Antibody Fv designs against a DUF732 domain-containing protein from Mycobacterium talmoniae

The target sequence, which may be one domain of the protein: MRLANLLAPLVGLGVTLASPAHATGPTDTEFLHTLDQAQITYTSPDAAISYAQRVCQALDDDKPDKDILSLMISDNPTLLEWQAGAFLGASVAAYCPQHNR

The starting Fv: VH: EVQLQESGAELMKPGASVKISCKATGYDITKYVMEWIKQRPGHSLEWIGEINPKYGLIYYNEKVKGKVTFTADASSNTAYMQLSSLTSEDSAVYYCARHGLGDSYWGQGTTLTVSS VL: DIELTQSPATLSVTPGDSVSLSCRASQSVFFLLHWYQQKSHESPRLLIKYVDDLDSGIPSRFSGSGSGTDFTLSINSVETEDFGVYFCQQSANAPKTFGGGTKLDIK

Predicted complex (target, then binder):
């Protein structure tokens, strides 16, 4: 899996992308709250959640954590390193806790 | 070779303002985040904040909000930090730094002394 | 803010000793913990990034371990050039924060 397709979901500069129908549960709400506290902007909740699930898939595929972080920043050049770290940690906590260090 | 060269030591009076420069060579400052770090004598390092010059994104540590201002000048390849309303608590060594995921470059430090 | 607590504050050793330095975070920093060395009158030098990834040119006697909130820097067979202050630093949340440091002294 390649994370290069994630550029659009995390663009924080006012780009809006419509996402398909979706149910947001309590786990998703906690995840999005963490992103808001890290001042991470996203085009829609579904886009952010989809990105987090792709992060988890990359971890399941044994892609190194540092490479995932680098791809996030490369794909989302307005994302600061600590924001990328916060996103990665929130993604693991919400959607793939088996990868929690 | 990437290098960060900071401006020279400053001796200032309380209430004044100072602008510390950080000139980069070996890379284009508009393509990387620049960070600023403070170290008081005998204390740990304190992160002041960072600037992403390409997108004009700036983050200040809440503890220094209203005291510091970051700017960057692409034509001179130089970043700046201005400190206002100086007090003795501002006496410290100030570093500029560029951190990548795989690398770390630091300026040599600028000593600021604020004395009454 | 995430507080990093380093222990011990000072560690006195003889060259050839092996040592471990502790860094504890007040909340999880996942793998976003780094170690710096600072010698007197110098800028900090990155030793280890992302818990256990040695920076280029750092001797293999340095190693890192840990996860979440509990991290260790180990130096196997300390050399005279290793004396100085060691800081841990987290990049998982803003503000980025540093520990109070551990001073490694010659005995």
């Amino acid at each position: 899996m390649r994370l290069a397709n994630l550029l659009a979901p995390l663009v924080g500069l006012g780009v809006t992308l419509a996402s398909p129908a979706h149910a947001t549960g309590p786990t998703d709400t906690e995840f999005l709250h963490t992103l808001d506290q890290a001042q991470i902007t996203y085009t829609s909740p579904d886009a952010a959640i989809s990105y987090a699930q792709r992060v988890c898939q990359a971890l399941d595929d044994d892609k190194p954590d540092k490479d995932i972080l680098s791809l996030m920043i490369s794909d989302n050049p307005t994302l600061l390193e600590w924001q990328a770290g916060a996103f990665l940690g929130a993604s693991v906590a919400a959607y793939c806790p088996q990868h929690n260090r | 070779e990437v290098q960060l060269q900071e401006s020279g030591a400053e001796l200032m009076k309380p209430g004044a303002s100072v602008k510390i420069s950080c000139k980069a060579t070996g890379y284009d400052i508009t393509k990387y985040v620049m960070e600023w770090i403070k170290q008081r004598p005998g204390h740990s390092l304190e992160w002041i904040g960072e600037i992403n010059p390409k997108y004009g994104l700036i983050y200040y540590n809440e503890k220094v909000k209203g005291k510091v201002t970051f700017t960057a000048d692409a034509s001179s390849n130089t970043a700046y930090m201005q400190l206002s309303s100086l007090t003795s608590e501002d006496s410290a060594v100030y570093y500029c730094a560029r951190h990548g995921l795989g690398d770390s470059y630091w300026g040599q430090g600028t000593t600021l002394t604020v004395s009454s | 803010d995430i507080e990093l607590t380093q222990s011990p504050a000072t560690l006195s050793v003889t060259p050839g000793d092996s040592v471990s330095l502790s860094c504890r975070a007040s909340q999880s920093v996942f793998f976003l913990l780094h170690w710096y060395q600072q010698k007197s009158h110098e800028s900090p030098r990155l030793l280890i990034k992302y818990v256990d990834d040695l920076d280029s040119g750092i001797p293999s006697r340095f190693s890192g371990s840990g996860s979440g909130t509990d991290f260790t820097l180990s130096i196997n067979s300390v050399e005279t050039e290793d004396f100085g202050v060691y800081f841990c630093q987290q990049s998982a949340n803003a503000p980025k924060t540093f520990g109070g440091g551990t001073k490694l002294d010659i005995k």

The modelled site is mostly helical. It takes in target residues from Asp65 to Ile73 and from Glu81 to Val92, the loop between them that carries Pro77, Thr78 and Leu80, and the end of the chain around Arg101. Binding outcomes here come from a computer's estimate of each interface, and neither they nor the structures are measured.

Antibody residues are marked heavy or light and numbered sequentially along each chain. Each design is made from the best one so far, called the reference, and compared with it. The first reference is the starting Fv, which cannot be placed on the target with confidence.

Heavy Y59M replaces an aromatic ring in CDR-H2 with a flexible thioether. With no dependable starting pose, the partners of heavy Tyr59 are unknown. The design ranks lower, and the tyrosine stays. The pose is still uncertain with methionine, so no contact explains the drop.

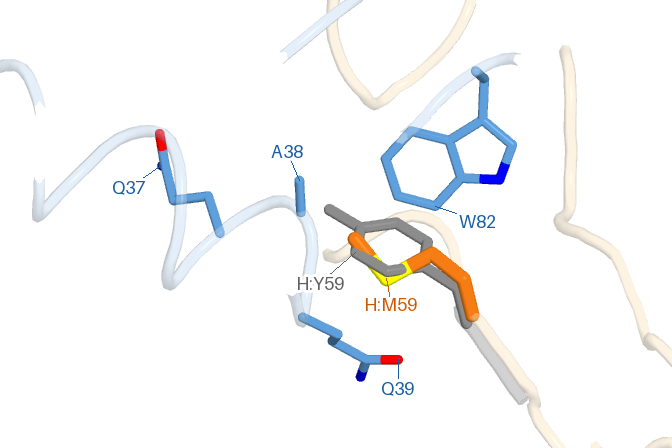
Heavy Y59M near target Gln37, Ala38, Gln39 and Trp82, with the old binder laid onto the new pose, the old side chain in gray, the new one in orange and target residues in blue. Here and below, any dashes link polar atoms that lie close in one sampled model; the description keeps to bonds found in a majority of the models.

Heavy Y55F removes the hydroxyl from another CDR-H2 tyrosine whose contacts are undefined. The swap is predicted to be harmless, ranking about level with the reference, and is not kept. The hydroxyl may matter little, though an Fv that still has no settled position is weak evidence for that.

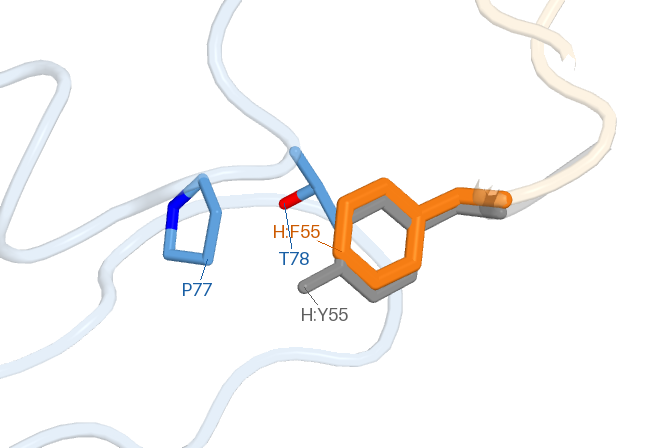
Heavy Y55F with target Pro77 and Thr78.

In CDR-L3, light A94V puts a branched side chain in place of a methyl group with no established partner. This is expected to hurt, so light Ala94 remains. Room may be limited here, but the modelled complex is too uncertain to show a clash.

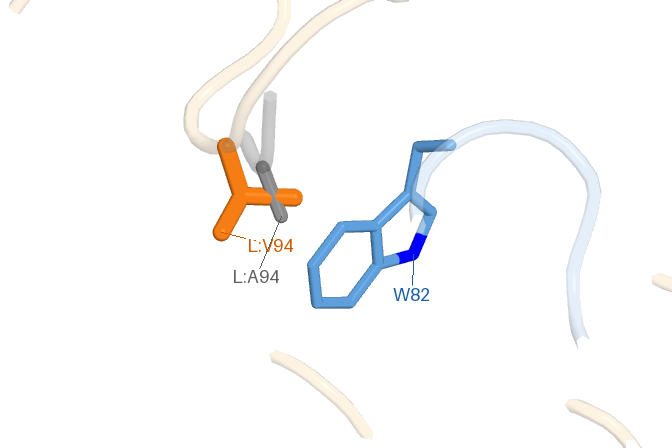
Light A94V beside target Trp82.

The next design alters each light-chain CDR: F31W enlarges a ring, Y50K trades a ring for a positive charge, and N93V makes a polar position hydrophobic. None of the old residues has contacts that can be trusted. The combination is predicted to bind worse and is set aside. It yields no reliable pose, and the loss cannot be assigned to any one swap.

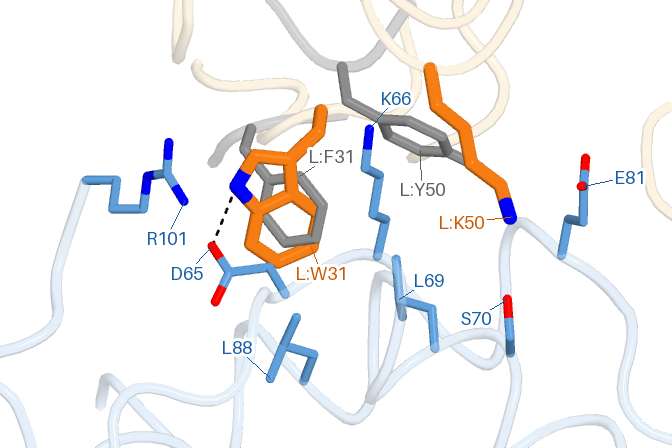
Light F31W and Y50K with target Asp65, Lys66, Leu69, Ser70, Glu81, Leu88 and Arg101.

Light K96H exchanges a long, positively charged CDR-L3 side chain, as yet without a defined partner, for a shorter and mostly neutral ring. The swap is predicted to be harmful, and the lysine is retained. Lost charge or reach could be responsible, although the placement remains too doubtful to tell.

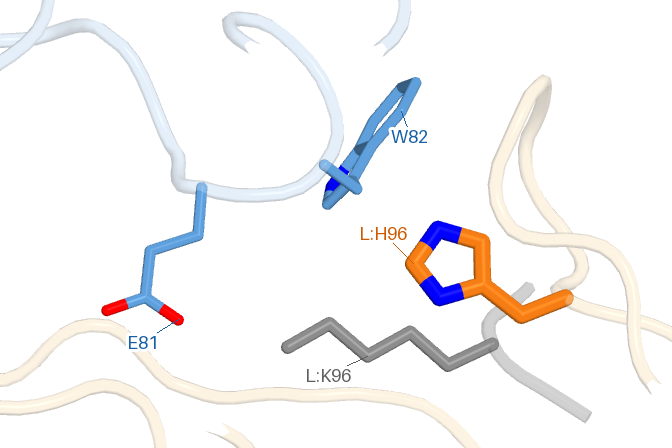
Light K96H with target Glu81 and Trp82.

Heavy E50V, light L32E and light S91A together take an acid out of CDR-H2, put one into CDR-L1 and remove a hydroxyl from CDR-L3. What the original side chains touch is unresolved. This design ranks lower than the reference and is dropped. Its own contacts are just as unclear, and the effects of the swaps cannot be separated.

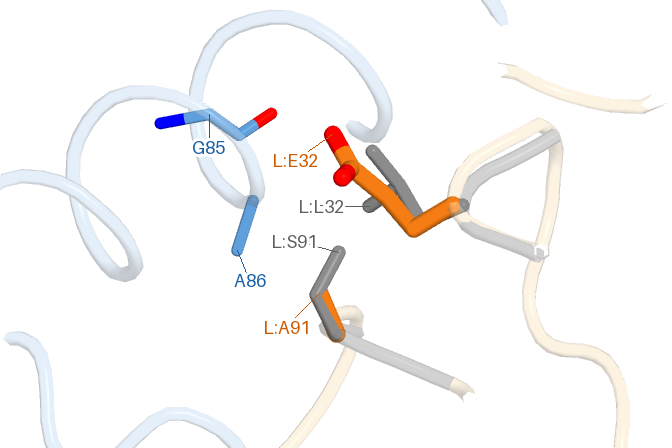
Light L32E and S91A near target Gly85 and Ala86, with the old binder laid onto the new pose.

Light L32Y changes the same CDR-L1 leucine, its neighbors on the target still unknown, to a larger aromatic residue. The Fv is predicted to bind worse, leaving the starting sequence as the reference. No credible pose emerges to explain why leucine is preferred.

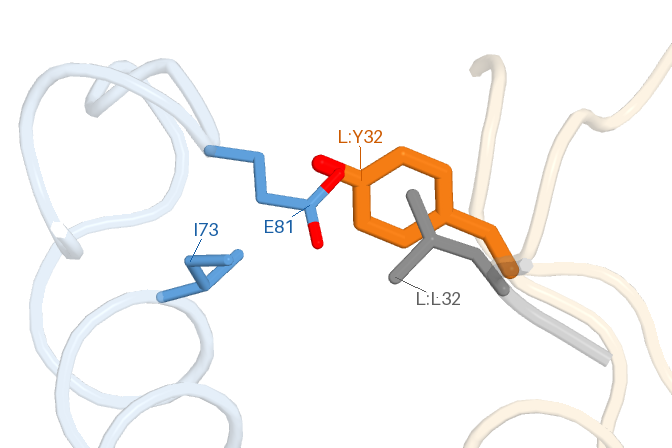
Light L32Y near target Ile73 and Glu81, with the old binder laid onto the new pose.

Light A92Y puts a phenol ring on CDR-L3 in place of an alanine that has no assignable contacts. The design ranks higher and becomes the reference. The Fv now takes a confident pose, with light Tyr92 lying against target Gly85, Ala86 and Gly89. These small residues leave an open patch on one face of the helix, where a broad ring can come close to the backbone. Covering that patch probably helps to anchor the antibody.

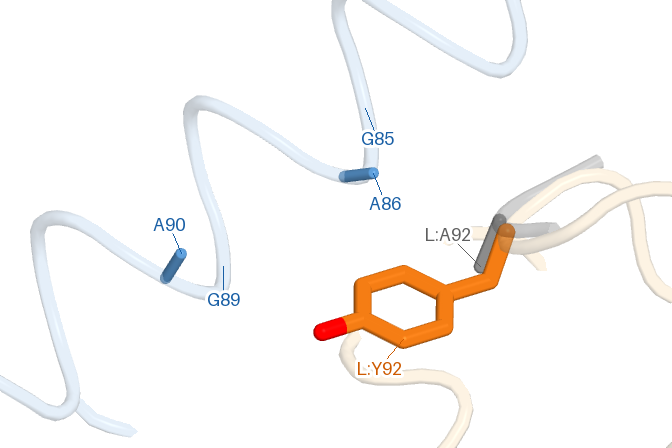
Light A92Y with target Gly85, Ala86, Gly89 and Ala90.

Heavy L57I moves the branch point of a CDR-H2 side chain that rests against target Arg2 and Thr78. The swap is expected to help and is carried forward. Heavy Ile57 keeps the contact with target Thr78 and meets Leu80 instead of Arg2. Leucine and isoleucine are the same size, so the gain probably reflects shape, with the earlier branch fitting better against the hydrophobic part of this target loop.

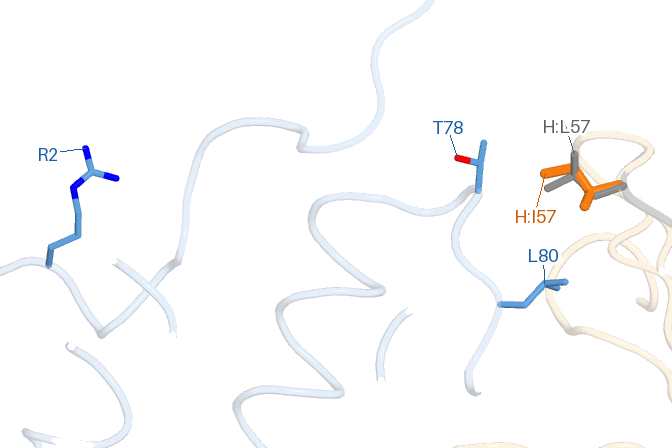
Heavy L57I with target Arg2, Thr78 and Leu80.

At the same position, heavy I57H substitutes a polar ring for the aliphatic group touching target Thr78 and Leu80. This design ranks far lower, and isoleucine stays. The Fv can no longer be placed reliably. A likely reading is that flat, polar histidine is a poor match for a surface that accepts both leucine and isoleucine.

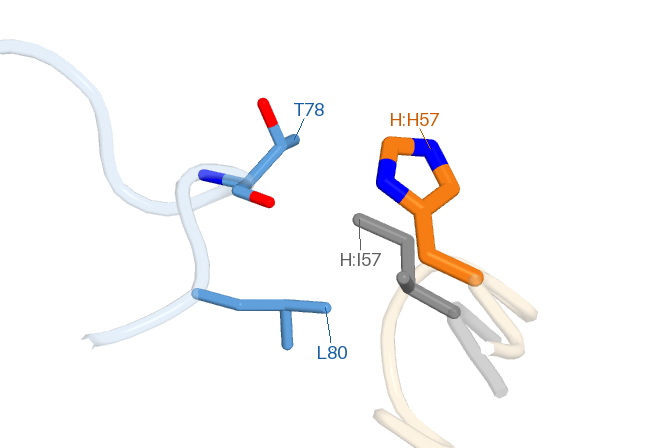
Heavy I57H with target Thr78 and Leu80.

Heavy K31D reverses the charge of a CDR-H1 residue that makes no consistent contact with the target. The swap is predicted to be helpful and joins the reference. Heavy Asp31 has no lasting contact either, but the interface shifts elsewhere. Light Phe31 gains target Leu69, and light Leu32 moves from target Gly85 to Glu81, while heavy Leu101 loses target Leu69 and light Tyr92 loses target Ala86. The benefit seems indirect, perhaps through overall charge or loop shape, and the contacts do not settle which.

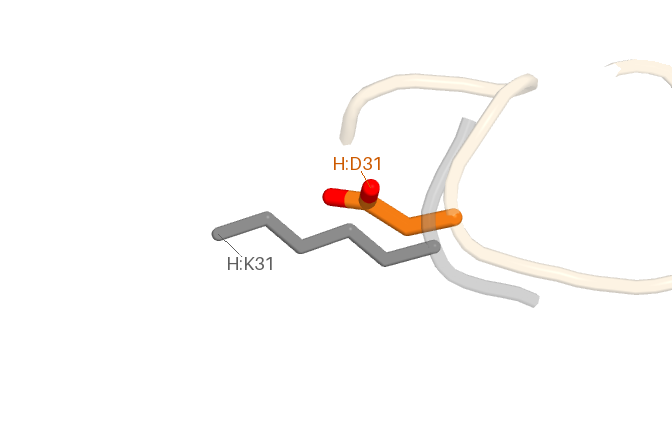
Heavy K31D, with no target residue close enough to be drawn.

Heavy V33I adds a carbon to a CDR-H1 valine that only grazes target Leu80. The design is predicted to bind worse, so valine is kept. Heavy Ile33 does sit more fully against target Leu80, but the hydrogen bond from light Ser91 to target Glu81 disappears. The extra bulk may nudge the Fv enough that closer packing in one place costs a polar contact in another.

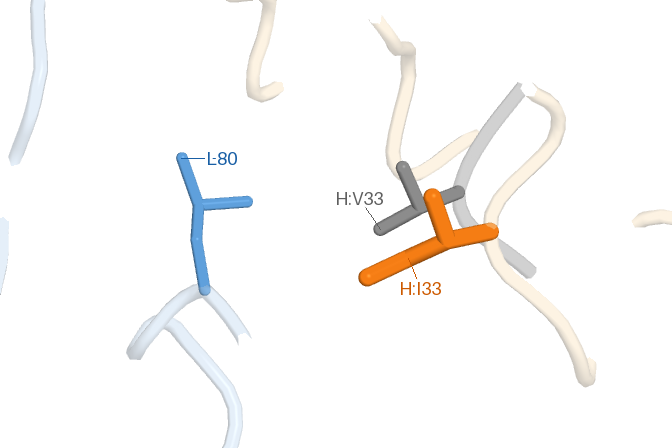
Heavy V33I beside target Leu80.

Heavy V33I appears again, now with heavy G100L and light F30L. In the reference, heavy Val33 brushes target Leu80, heavy Gly100 in CDR-H3 has no regular partner, and light Phe30 in CDR-L1 covers target Gly89 and Val92. Together the swaps are expected to hurt badly, and the reference stands. The pose becomes unreliable. Heavy V33I is already unfavorable alone, and taking a ring off the target helix may add to the damage, but this design isolates neither of the other swaps.

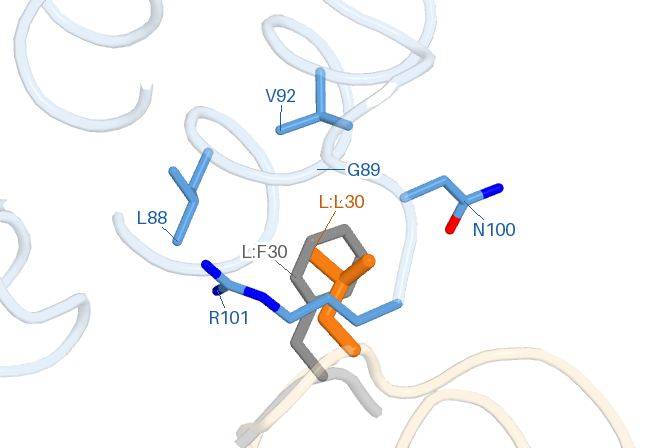
Light F30L with target Leu88, Gly89, Val92, Asn100 and Arg101.

Another design combines heavy G100L with heavy H99Y and light S91A. Neither heavy His99 nor Gly100 holds a contact with the target, whereas light Ser91 hydrogen-bonds to target Glu81. The design ranks higher, and all three swaps enter the reference.

Heavy Tyr99 now lies against target Glu81 and hydrogen-bonds to it, while light Ala91 only skims target Trp82 and heavy Leu100 finds no stable partner. Light Phe30 gains target Arg101, and the salt bridge between light Lys96 and target Glu81 is lost. Tyrosine reaches farther than histidine and plausibly makes up for the partners the glutamate loses, but the credit belongs to the set. Leucine at heavy 100 is evidently tolerated in this setting.

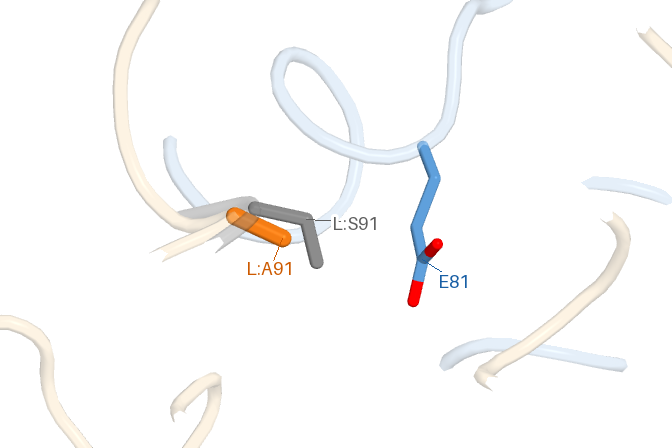
Light S91A with target Glu81.

Heavy Y55R puts a long, charged side chain where the CDR-H2 tyrosine leans on target Pro77 and Thr78. This design is predicted to bind far worse and is not adopted. Heavy Arg55 touches the same residues, so the contacts alone do not account for the fall. Aromatic rings stack well on proline, and a flexible cation may be a poor substitute. That would fit the earlier tolerance of phenylalanine here, although that swap was made without a settled pose.

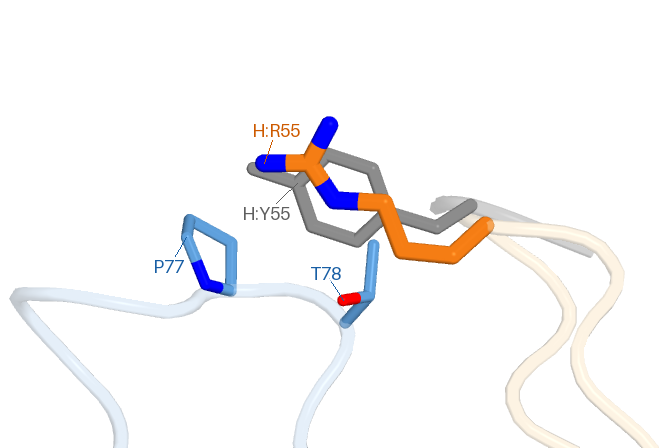
Heavy Y55R with target Pro77 and Thr78.

The best design overall carries heavy K31D, L57I, H99Y and G100L with light S91A and A92Y. It ranks far higher than the starting Fv, and its interface is predicted with confidence.

Its sequence: VH: EVQLQESGAELMKPGASVKISCKATGYDITDYVMEWIKQRPGHSLEWIGEINPKYGIIYYNEKVKGKVTFTADASSNTAYMQLSSLTSEDSAVYYCARYLLGDSYWGQGTTLTVSS VL: DIELTQSPATLSVTPGDSVSLSCRASQSVFFLLHWYQQKSHESPRLLIKYVDDLDSGIPSRFSGSGSGTDFTLSINSVETEDFGVYFCQQAYNAPKTFGGGTKLDIK

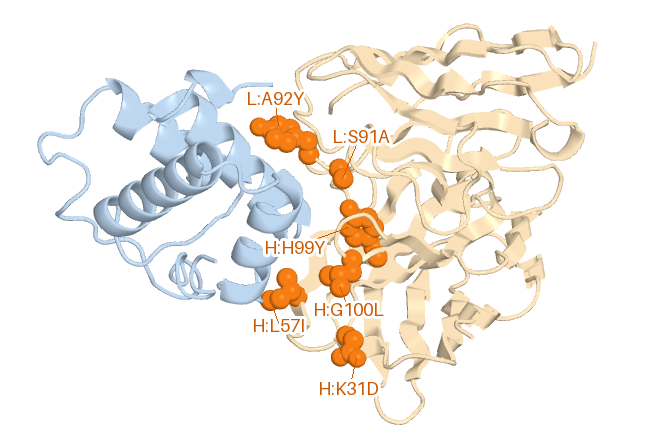
The whole final complex, with the target in pale blue, the binder in pale orange and the side chains that differ from the start as orange spheres.

The predictions favor a binder that lays aromatic rings along the target's helices. Light Tyr92 covers target Gly85 and Gly89 and has the clearest support, since that swap alone first gives a confident pose. Nearby, light Phe30 rests on target Gly89, Val92 and Arg101, and light Phe31 on target Asp65, Leu69 and Leu88. Against the target loop, the preference is for a ring at heavy 55 over Pro77 and a branched aliphatic residue at heavy 57 against Thr78 and Leu80, with isoleucine the best of those tried.

In the modelled interface, target Glu81 takes hydrogen bonds from heavy Tyr99 and light Tyr50, with light Leu32 packed alongside. Target Trp82 meets heavy Tyr59 and the small light Ala94, and hydrogen-bonds to heavy Glu50. Light Asp53 forms a salt bridge with target Lys66, heavy Leu101 touches target Leu69 and Ser70, and light Ser28 hydrogen-bonds to the backbone of target Arg101, though no swap tests these last positions. Outside the contact surface, aspartate is favored over lysine at heavy 31.

The predictions argue most strongly against arginine at heavy 55 and histidine at heavy 57. They also disfavor the larger side chains tried at heavy 33, light 32 and light 94, methionine at heavy 59 and histidine at light 96. A larger side chain is expected to pay where the target leaves room for it, as it does over the glycines of its helix.